Designing an antibody against a Halostella HalOD1 domain

A phenylalanine on a β-strand is the only aromatic residue in this binding site, which also takes in a leucine-rich helix and the loop between the two. The target is a HalOD1 output domain-containing protein from Halostella, and the binder is an antibody Fv. Nothing here is measured: structures and outcomes alike are computed predictions.

Target sequence: MNCLQSPNETADGDDLVVRIAERVAEADGVDPMALPPLAEVLDADLLERLLDSADTSVSVGFEYHGHTVVVCGEGEIQLK

Starting binder: VH: QVQLLESGAVLARPGTSVKISCKASGFTSTFFIDHWVKQRPGQGLEWIGGNVANHGLVMYDPKFQGRVTITADTSTSTVFMELSSLRSEDTAVYYCARADDRNRIYWGQGTLVTVSS VL: DIQMTQSPSSLSASVGDRVTITCKASQDVGGLVSWYQQKPEKAPKSLIYYASNLMDGVPSRFSGSGSGTDYTLTISSLQPEDFATYYCLQNSPAKWTFGGGTKVEIK

Backbone model:
């Protein structure tokens, strides 16, 4: 339900980390620099390997700054 | 020596939720992934999702993503799967399984969930 | 998703027979293939991990081989307790996919 196929996004580990931080900062109305470092809760290399290791039908979730972050295989980010 | 022990069988009504636990003991590996797998009567296995231990990462098959929540309690070495909005096709045995850093797979004994009106 | 095509779907054999079961992956899986046995009303029992390694406590009559897309489980001399269904499993760190199973029945 939450991870509709979203063509045209690419999953790059460094780009993905930035996009996650920006989405959470926007949701909280703060500067991304005010958030706790994402590296404290997320192994970005592992996340990328999980998204790449299966055919793109897997979603991956984790907790960050009060949000449940869900990343689809195509790199789409959902906040809950 | 190693064991995955699941919680007991559940009889549930359609539209309700069930939460199954899987407690690990005797394992020494520091990297592992705990998976949940479904088996309907007379059928093979179907992957639901998994928890990457100590990384806070949870994976789902999109088929289940909206109805399944996988959580873990590292202090008790227990992983949980909650399935909501139960329907008759959710009647199945649910297995937890651990894949360690050498890709060895260990299985729980299974939890029968029966959904009846 | 990676597909695992297992053959045959069933076979009949006698005690003492050599049994060979094959599993073909839709793409190279780098040896991330496991084999497990399941009897009716019982939990799966892992036999082989990483294509060819025997799980502890599994009799040496079981062996696995293969690479790339083609994998094989062999039972060198079938025993009465070996009548069961056997499955291959592609067990990447993320999504697992399962073969359709091979039911080994008494002849």
């Amino acid at each position: 339900m939450n991870c509709l196929q979203s063509p045209n996004e690419t999953a790059d580990g460094d780009d993905l980390v930035v996009r996650i931080a920006e989405r959470v900062a926007e949701a909280d109305g703060v500067d991304p620099m005010a958030l706790p470092p994402l590296a404290e809760v997320l192994d970005a290399d592992l996340l990328e390997r999980l998204l790449d290791s299966a055919d793109t039908s897997v979603s991956v979730g984790f907790e960050y700054h009060g949000h449940t972050v869900v990343v689809c295989g195509e790199g789409e980010i959902q906040l809950k | 020596q190693v064991q995955l022990l699941e919680s007991g069988a559940v009889l549930a009504r359609p539209g309700t939720s069930v939460k199954i636990s899987c407690k690990a003991s005797g394992f020494t590996s520091t990297f592992f992934i705990d998976h949940w797998v479904k088996q309907r009567p007379g059928q093979g296995l179907e992957w639901i999702g998994g928890n990457v231990a100590n990384h806070g990462l949870v994976m789902y098959d999109p088929k289940f993503q909206g109805r399944v929540t996988i959580t873990a309690d590292t202090s008790t070495s227990t992983v949980f799967m909650e399935l909501s909005s139960l329907r008759s096709e959710d009647t199945a045995v649910y297995y937890c399984a651990r894949a360690d850093d050498r890709n060895r797979i260990y299985w729980g004994q299974g939890t029968l969930v029966t959904v009846s009106s | 998703d990676i597909q695992m095509t297992q053959s045959p779907s069933s076979l009949s054999a006698s005690v003492g027979d050599r049994v060979t079961i094959t599993c073909k992956a839709s793409q190279d899986v780098g040896g991330l293939v496991s084999w497990y046995q399941q009897k009716p009303e019982k939990a799966p029992k892992s036999l082989i991990y990483y294509a060819s390694n025997l799980m502890d406590g599994v009799p040496s009559r079981f062996s696995g081989s293969g690479s790339g897309t083609d994998y094989t489980l062999t039972i060198s001399s079938l025993q009465p307790e070996d009548f069961a269904t056997y499955y291959c499993l592609q067990n990447s760190p993320a999504k697992w996919t399962f073969g359709g199973g091979t039911k080994v029945e008494i002849k």

Binder residues are labelled heavy or light and numbered sequentially along each chain. At the start, heavy V58 and Y60 form backbone hydrogen bonds with target G61 and S59 on the strand. Heavy H55, L57 and M59 in CDR-H2 cover a hydrophobic patch that includes target L46, L50 and F62, while light D1 and K95 meet the loop. Each design is made from the baseline, the best binder so far, and compared with it.

Design 1. Light S92→Y and P93→Y replace two CDR-L3 residues that only graze target S53 and, in the proline's case, L50. Basically, the pair pushes predicted binding downward. Light Y93 rests on target S53, but light Y92 finds no lasting partner, so the rings probably add bulk with little useful burial. The baseline stays.

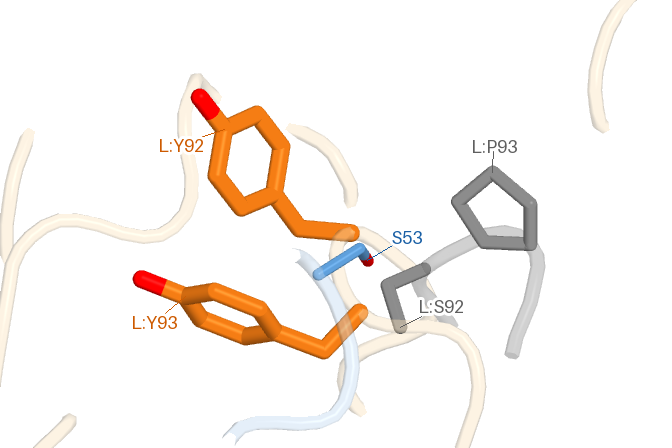
Light S92→Y and P93→Y near target S53, with the old binder laid onto the new pose, old side chains gray, new ones orange and target residues blue. Dashes in these pictures mark polar contacts in a single prediction; the text follows the consensus of the predictions, so the two can differ.

Design 2. Heavy V58→T alters the residue whose backbone bonds to target G61, and light S92→R replaces the serine beside target S53. Predicted affinity stands about level with that of the baseline, which is retained. Heavy T58 keeps the backbone bond, and light R92 hydrogen-bonds to the backbone of target D52 and S53. Such bonds may gain little over bonds to water, and heavy M59 also loses target V58.

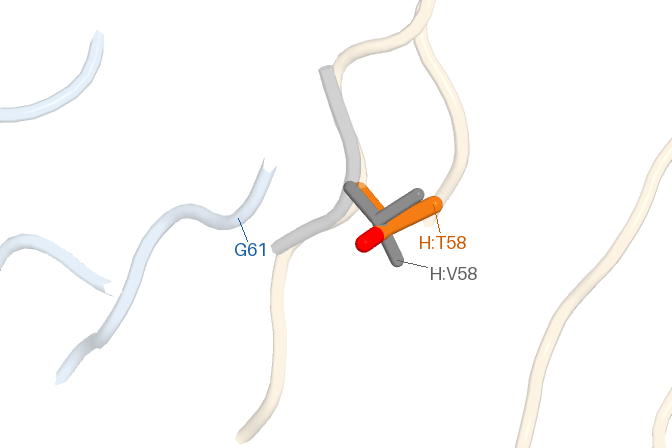
Heavy V58→T beside target G61.

Design 3. Heavy V58→W and light S92→N change the same positions, facing target G61 and S53. With these substitutions, the binder is expected to hold the target far more strongly. Heavy W58 keeps the backbone bond and lies across target G61, F62, E63 and T68, while light N92 settles against target S53. Glycine has no side chain, which plausibly leaves room for a broad indole ring, though either substitution may contribute. Both enter the baseline.

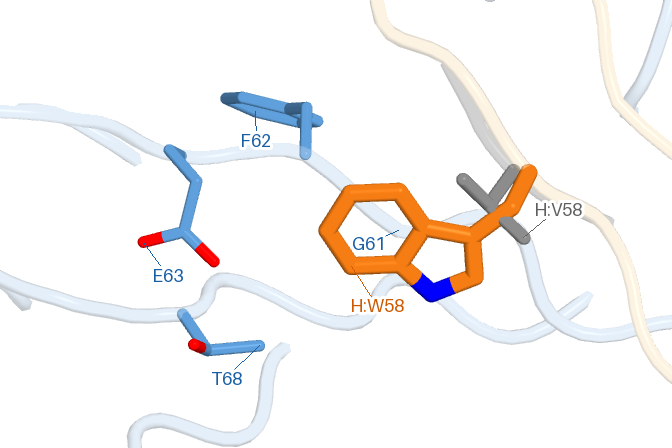
Heavy V58→W with target G61, F62, E63 and T68.

Design 4. Heavy H55→W enlarges a residue touching target L46, and heavy W58→M replaces the ring over the strand. In essence, this drives modelled binding sharply downward. The complex cannot be placed reliably, so its contacts offer no explanation. Neither substitution is kept.

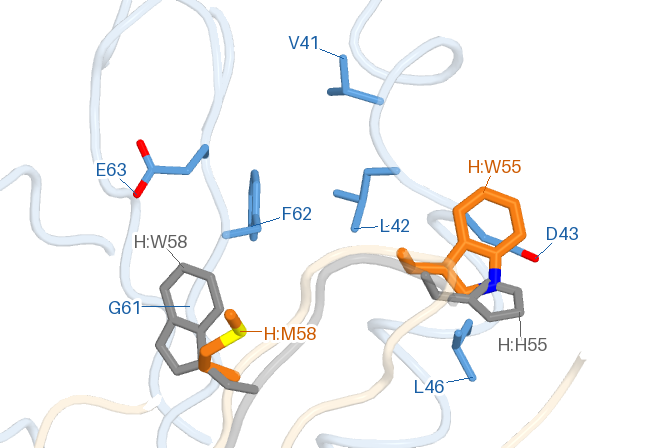
Heavy H55→W and W58→M with target residues including L46, G61, F62 and E63.

Design 5. Heavy V52→I changes a CDR-H2 contact with target L46, and light P93→L changes one with target S53. Computed affinity stands above that of the baseline. Heavy I52 reaches both target L46 and L50, although heavy L57 loses the latter, and light L93 leans on target R49. Slightly larger aliphatic side chains seem to fit the helix face better. Both are carried forward.

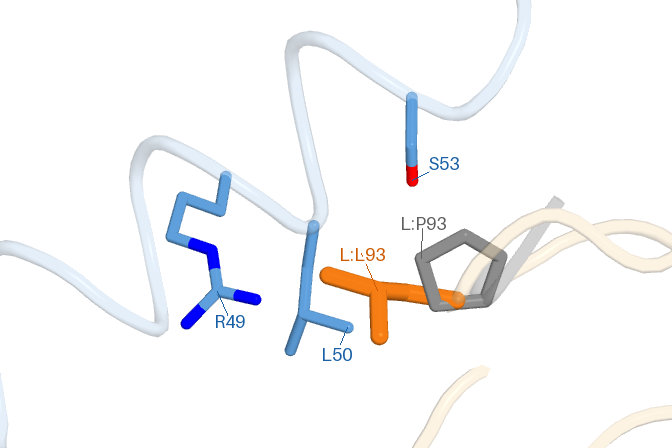
Light P93→L with target R49, L50 and S53.

Design 6. Heavy G56→R adds a charged side chain where glycine skims target G61 and F62, and light L93→Y replaces the leucine on target R49. So altered, the binder is predicted to bind less strongly. Heavy R56 makes only glancing contacts, and light Y93 leaves target R49 and merely brushes L50. Lost helix packing is a likely cost, and the baseline stays.

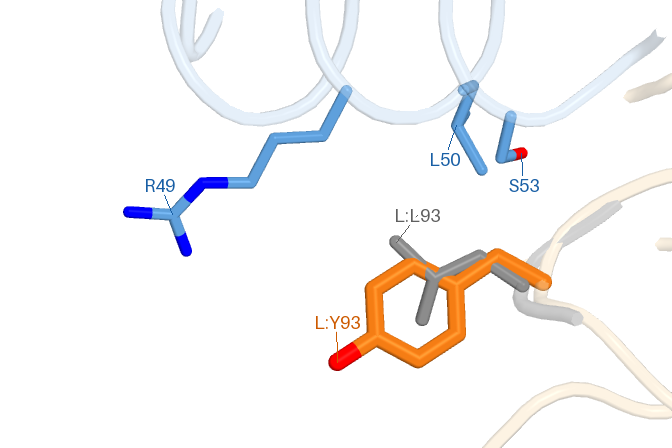
Light L93→Y with target R49, L50 and S53.

Design 7. Heavy F31→W enlarges a CDR-H1 ring on target L46, and light K95→Y replaces a lysine lying against target V58. Basically, the pair pushes predicted binding upward. Heavy W31 keeps its contact, while light Y95 covers target A54, D55 and V58 and hydrogen-bonds to D55. Heavy L57 regains target L50, and light D1 bonds to target S57. Tyrosine may suit this partly polar loop by offering both a flat surface and a hydroxyl. Both substitutions join the baseline.

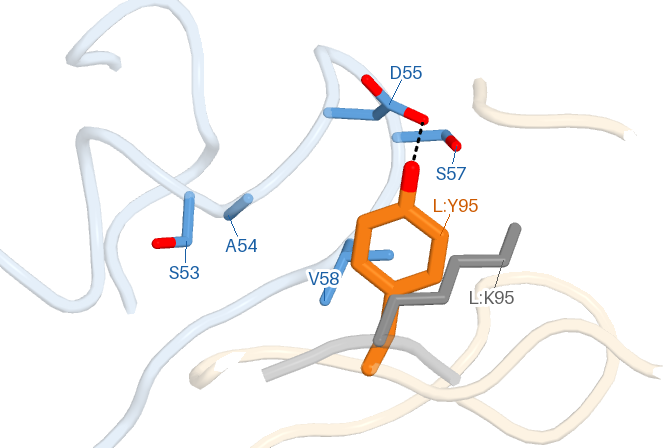
Light K95→Y with target S53, A54, D55, S57 and V58.

Design 8. Heavy M59→V shortens a side chain on target L50, and light Y95→M removes the ring on target A54, D55 and V58. Modelled affinity stands far below that of the baseline. Heavy V59 meets target V58 and V60 instead of the helix, light M95 retains only target V58, and light D1 loses loop contacts. Helix and loop are probably loosened together, and the pair is dropped.

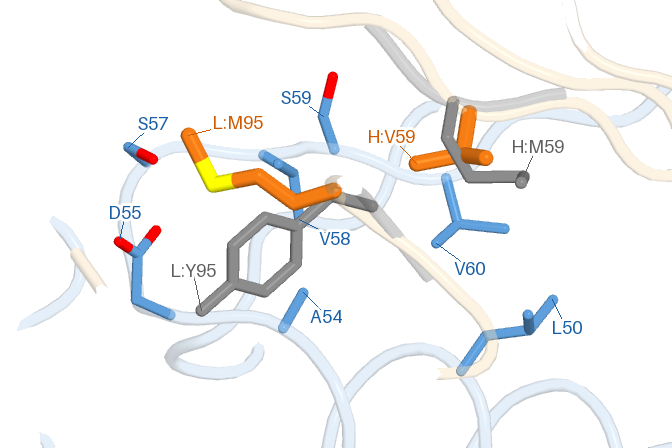
Heavy M59→V and light Y95→M with target residues including L50, D55, V58 and V60.

Design 9. Heavy G56→D places an acid at the fringe of target G61, F62 and E63, and light N92→P replaces an asparagine now hydrogen-bonded to the backbone of target S53. With this pair, the binder is expected to bind far less strongly. Light P92 touches that serine without the bond, and light D1 and I2 each lose a bond to the loop. Heavy D56 gains no firm contact and may be repelled by target E63. The baseline is unchanged.

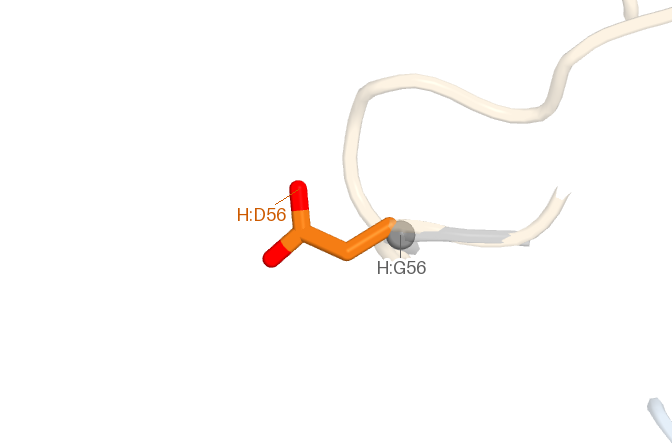
Heavy G56→D, with no target residue close enough to be drawn.

Design 10. Light N92→S and Y95→K restore starting residues at positions bonded to target S53 and D55. Put simply, the reversions move predicted binding downward. Light S92 hardly reaches target S53, and light K95 keeps only target V58. A weaker hold on the helix end and loop is the likely reason, and neither reversion is kept.

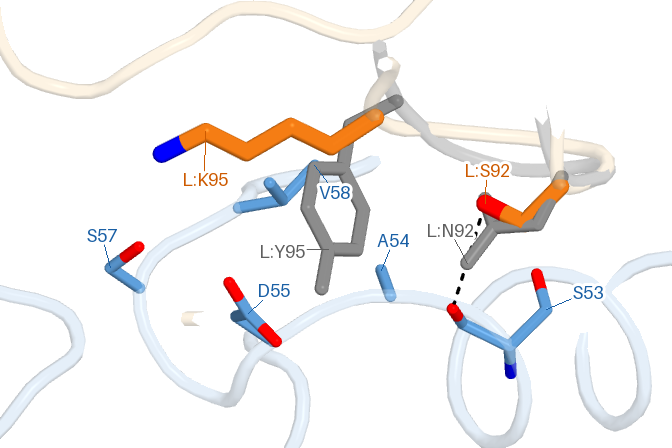
Light N92→S and Y95→K with target S53, A54, D55, S57 and V58.

Design 11. Heavy L57→I reshapes the residue on target L46, L50 and F62, and heavy W58→M replaces the indole across the strand. Computed affinity falls far below that of the baseline. Heavy I57 trades target F62 for L42, and heavy M58 keeps only the backbone bond. Both side chains give up the strand, suggesting that backbone pairing needs packing alongside it. The baseline stays.

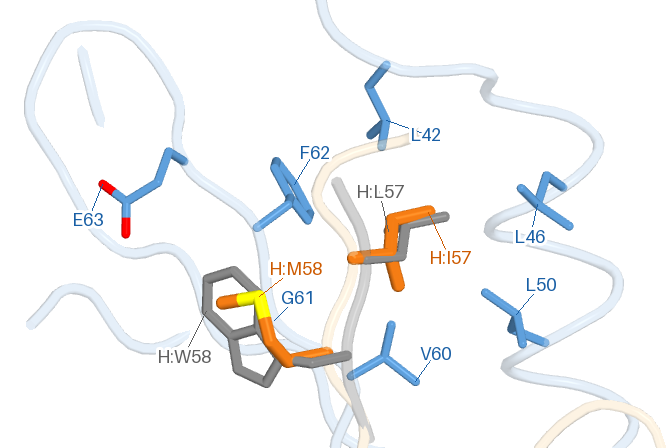
Heavy L57→I and W58→M with target residues including L42, L46, L50, G61 and F62.

Design 12. Heavy I52→Q and M59→S put polar groups in place of two side chains touching target L50. Changed this way, the binder is predicted to bind much less strongly. Heavy Q52 shifts to target L46, which heavy W31 leaves, and heavy S59 only skims the strand. Removing nonpolar cover from target L50 probably explains the decline. Both are discarded.

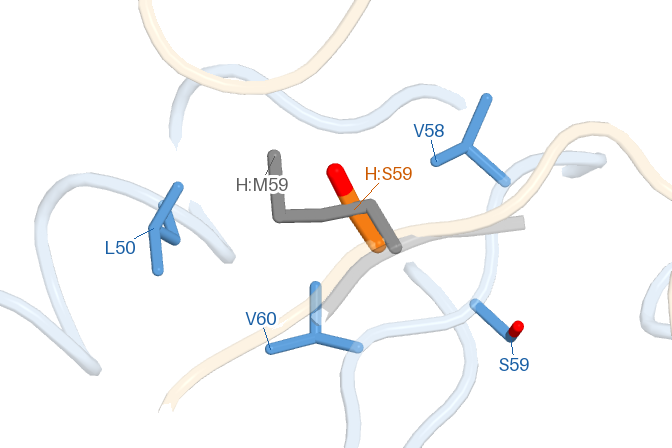
Heavy M59→S with target L50, V58, S59 and V60.

Design 13. Light N92→D puts a charge on the residue bonded to the backbone of target S53, and light L93→F replaces the leucine on target R49 and L50. Basically, the pair pushes modelled binding downward. Light F93 adds target L46 and light D92 still bonds to target S53, but light I2 and Y95 lose their bonds to target D55. The extra packing may not repay those losses, or the added negative charge near an acidic loop. The baseline holds.

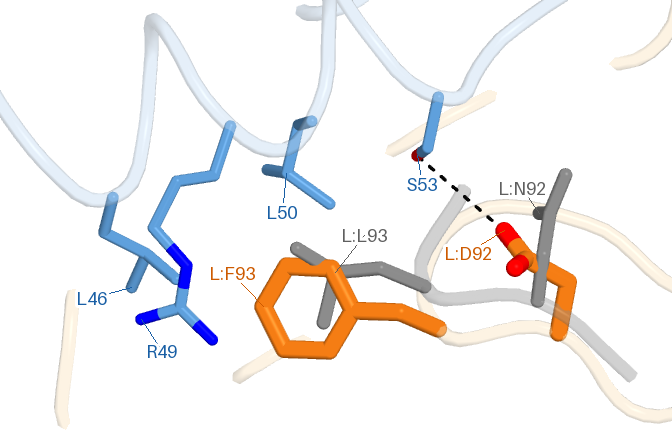
Light N92→D and L93→F with target L46, R49, L50 and S53.

Design 14. Heavy W58→V and light Y95→K revert the aromatic residues covering the target's strand and loop. Expected affinity stands far below that of the baseline, which remains in place. Heavy V58 retains just the backbone bond, and light K95 touches target T56 and V58 with no bond to D55. Design 10 shares the lysine and loses less, which suggests that heavy W58 matters more than light N92.

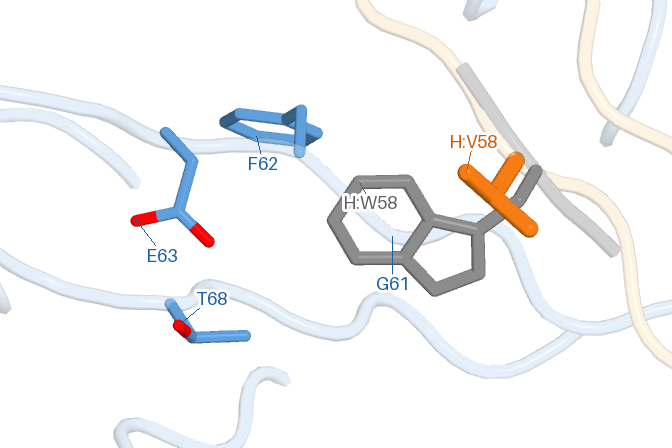
Heavy W58→V with target G61, F62, E63 and T68.

Design 15. Light N92→S shortens the side chain bonded to target S53, and light A94→I enlarges one nestled against target S53 and A54. With these substitutions, the binder is predicted to bind less strongly. Light S92 has no stable contact, light I94 moves to target R49, and heavy I52 and L57 both lose target L50. The branched side chain may shift how the helix sits against the antibody. Neither is carried forward.

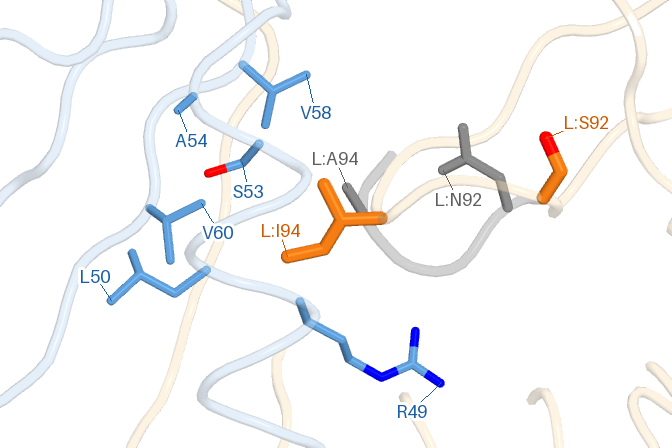
Light N92→S and A94→I with target residues including R49, L50, S53 and A54.

Design 16. Heavy I52→F puts a ring at a contact with target L50, and light Y95→D replaces the tyrosine on target A54, D55 and V58. Overall, the pair sends computed binding downward. Heavy F52 touches target L46 and L50, but heavy W31 and L57 lose those respective contacts, perhaps through crowding. Light D95 bonds to the backbone of target D55, yet covers less of the loop and may suffer charge repulsion. The baseline stays.

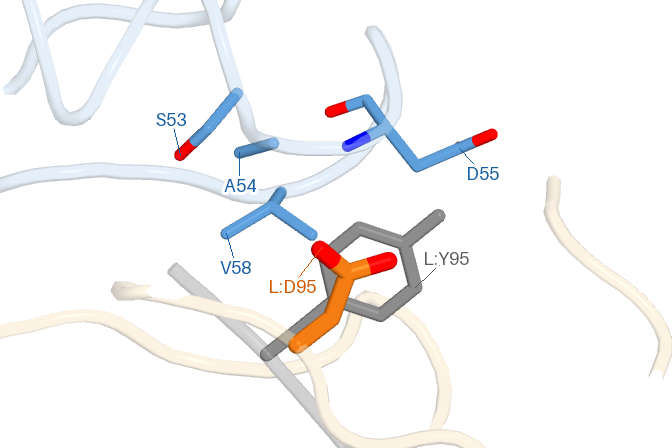
Light Y95→D with target S53, A54, D55 and V58.

The best binder overall is design 7, predicted to bind far more strongly than the start, with a confidently modelled interface. It carries heavy F31→W, V52→I and V58→W, with light S92→N, P93→L and K95→Y.

Final binder: VH: QVQLLESGAVLARPGTSVKISCKASGFTSTWFIDHWVKQRPGQGLEWIGGNIANHGLWMYDPKFQGRVTITADTSTSTVFMELSSLRSEDTAVYYCARADDRNRIYWGQGTLVTVSS VL: DIQMTQSPSSLSASVGDRVTITCKASQDVGGLVSWYQQKPEKAPKSLIYYASNLMDGVPSRFSGSGSGTDYTLTISSLQPEDFATYYCLQNNLAYWTFGGGTKVEIK

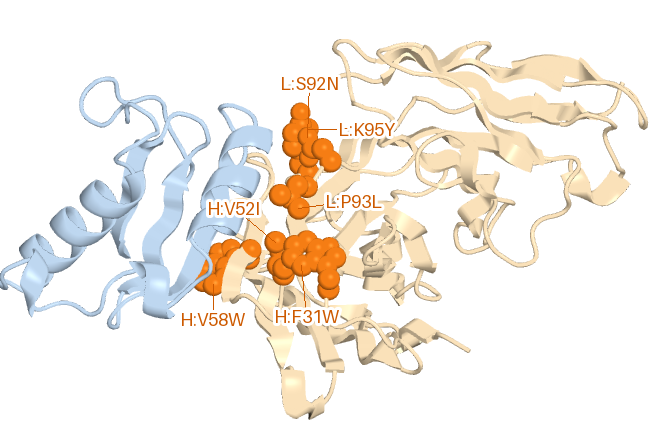
The whole final complex, with the target pale blue, the binder pale orange and side chains that differ from the start as orange spheres.

What does this target want? Substitutions come in pairs here, so single-position preferences are inferences. On the strand, the predictions favor backbone pairing through heavy positions 58 and 60, with tryptophan at heavy 58 spread over target G61 and its neighbors. On the helix, they favor nonpolar cover for target L46 and L50 from heavy W31, I52, L57 and M59 and light L93. At the helix end and loop, they favor a neutral hydrogen-bond donor at light 92, a small residue at light 94, and tyrosine at light 95 to reach target D55.

The predictions disfavor designs that remove the ring at heavy 58 or light 95, shorten heavy M59 or put polar side chains over target L50. They also disfavor those with aromatic rings at light 93 or heavy 52, extra bulk at light 94, a charge in place of heavy G56, or new acids near the target's acidic loop.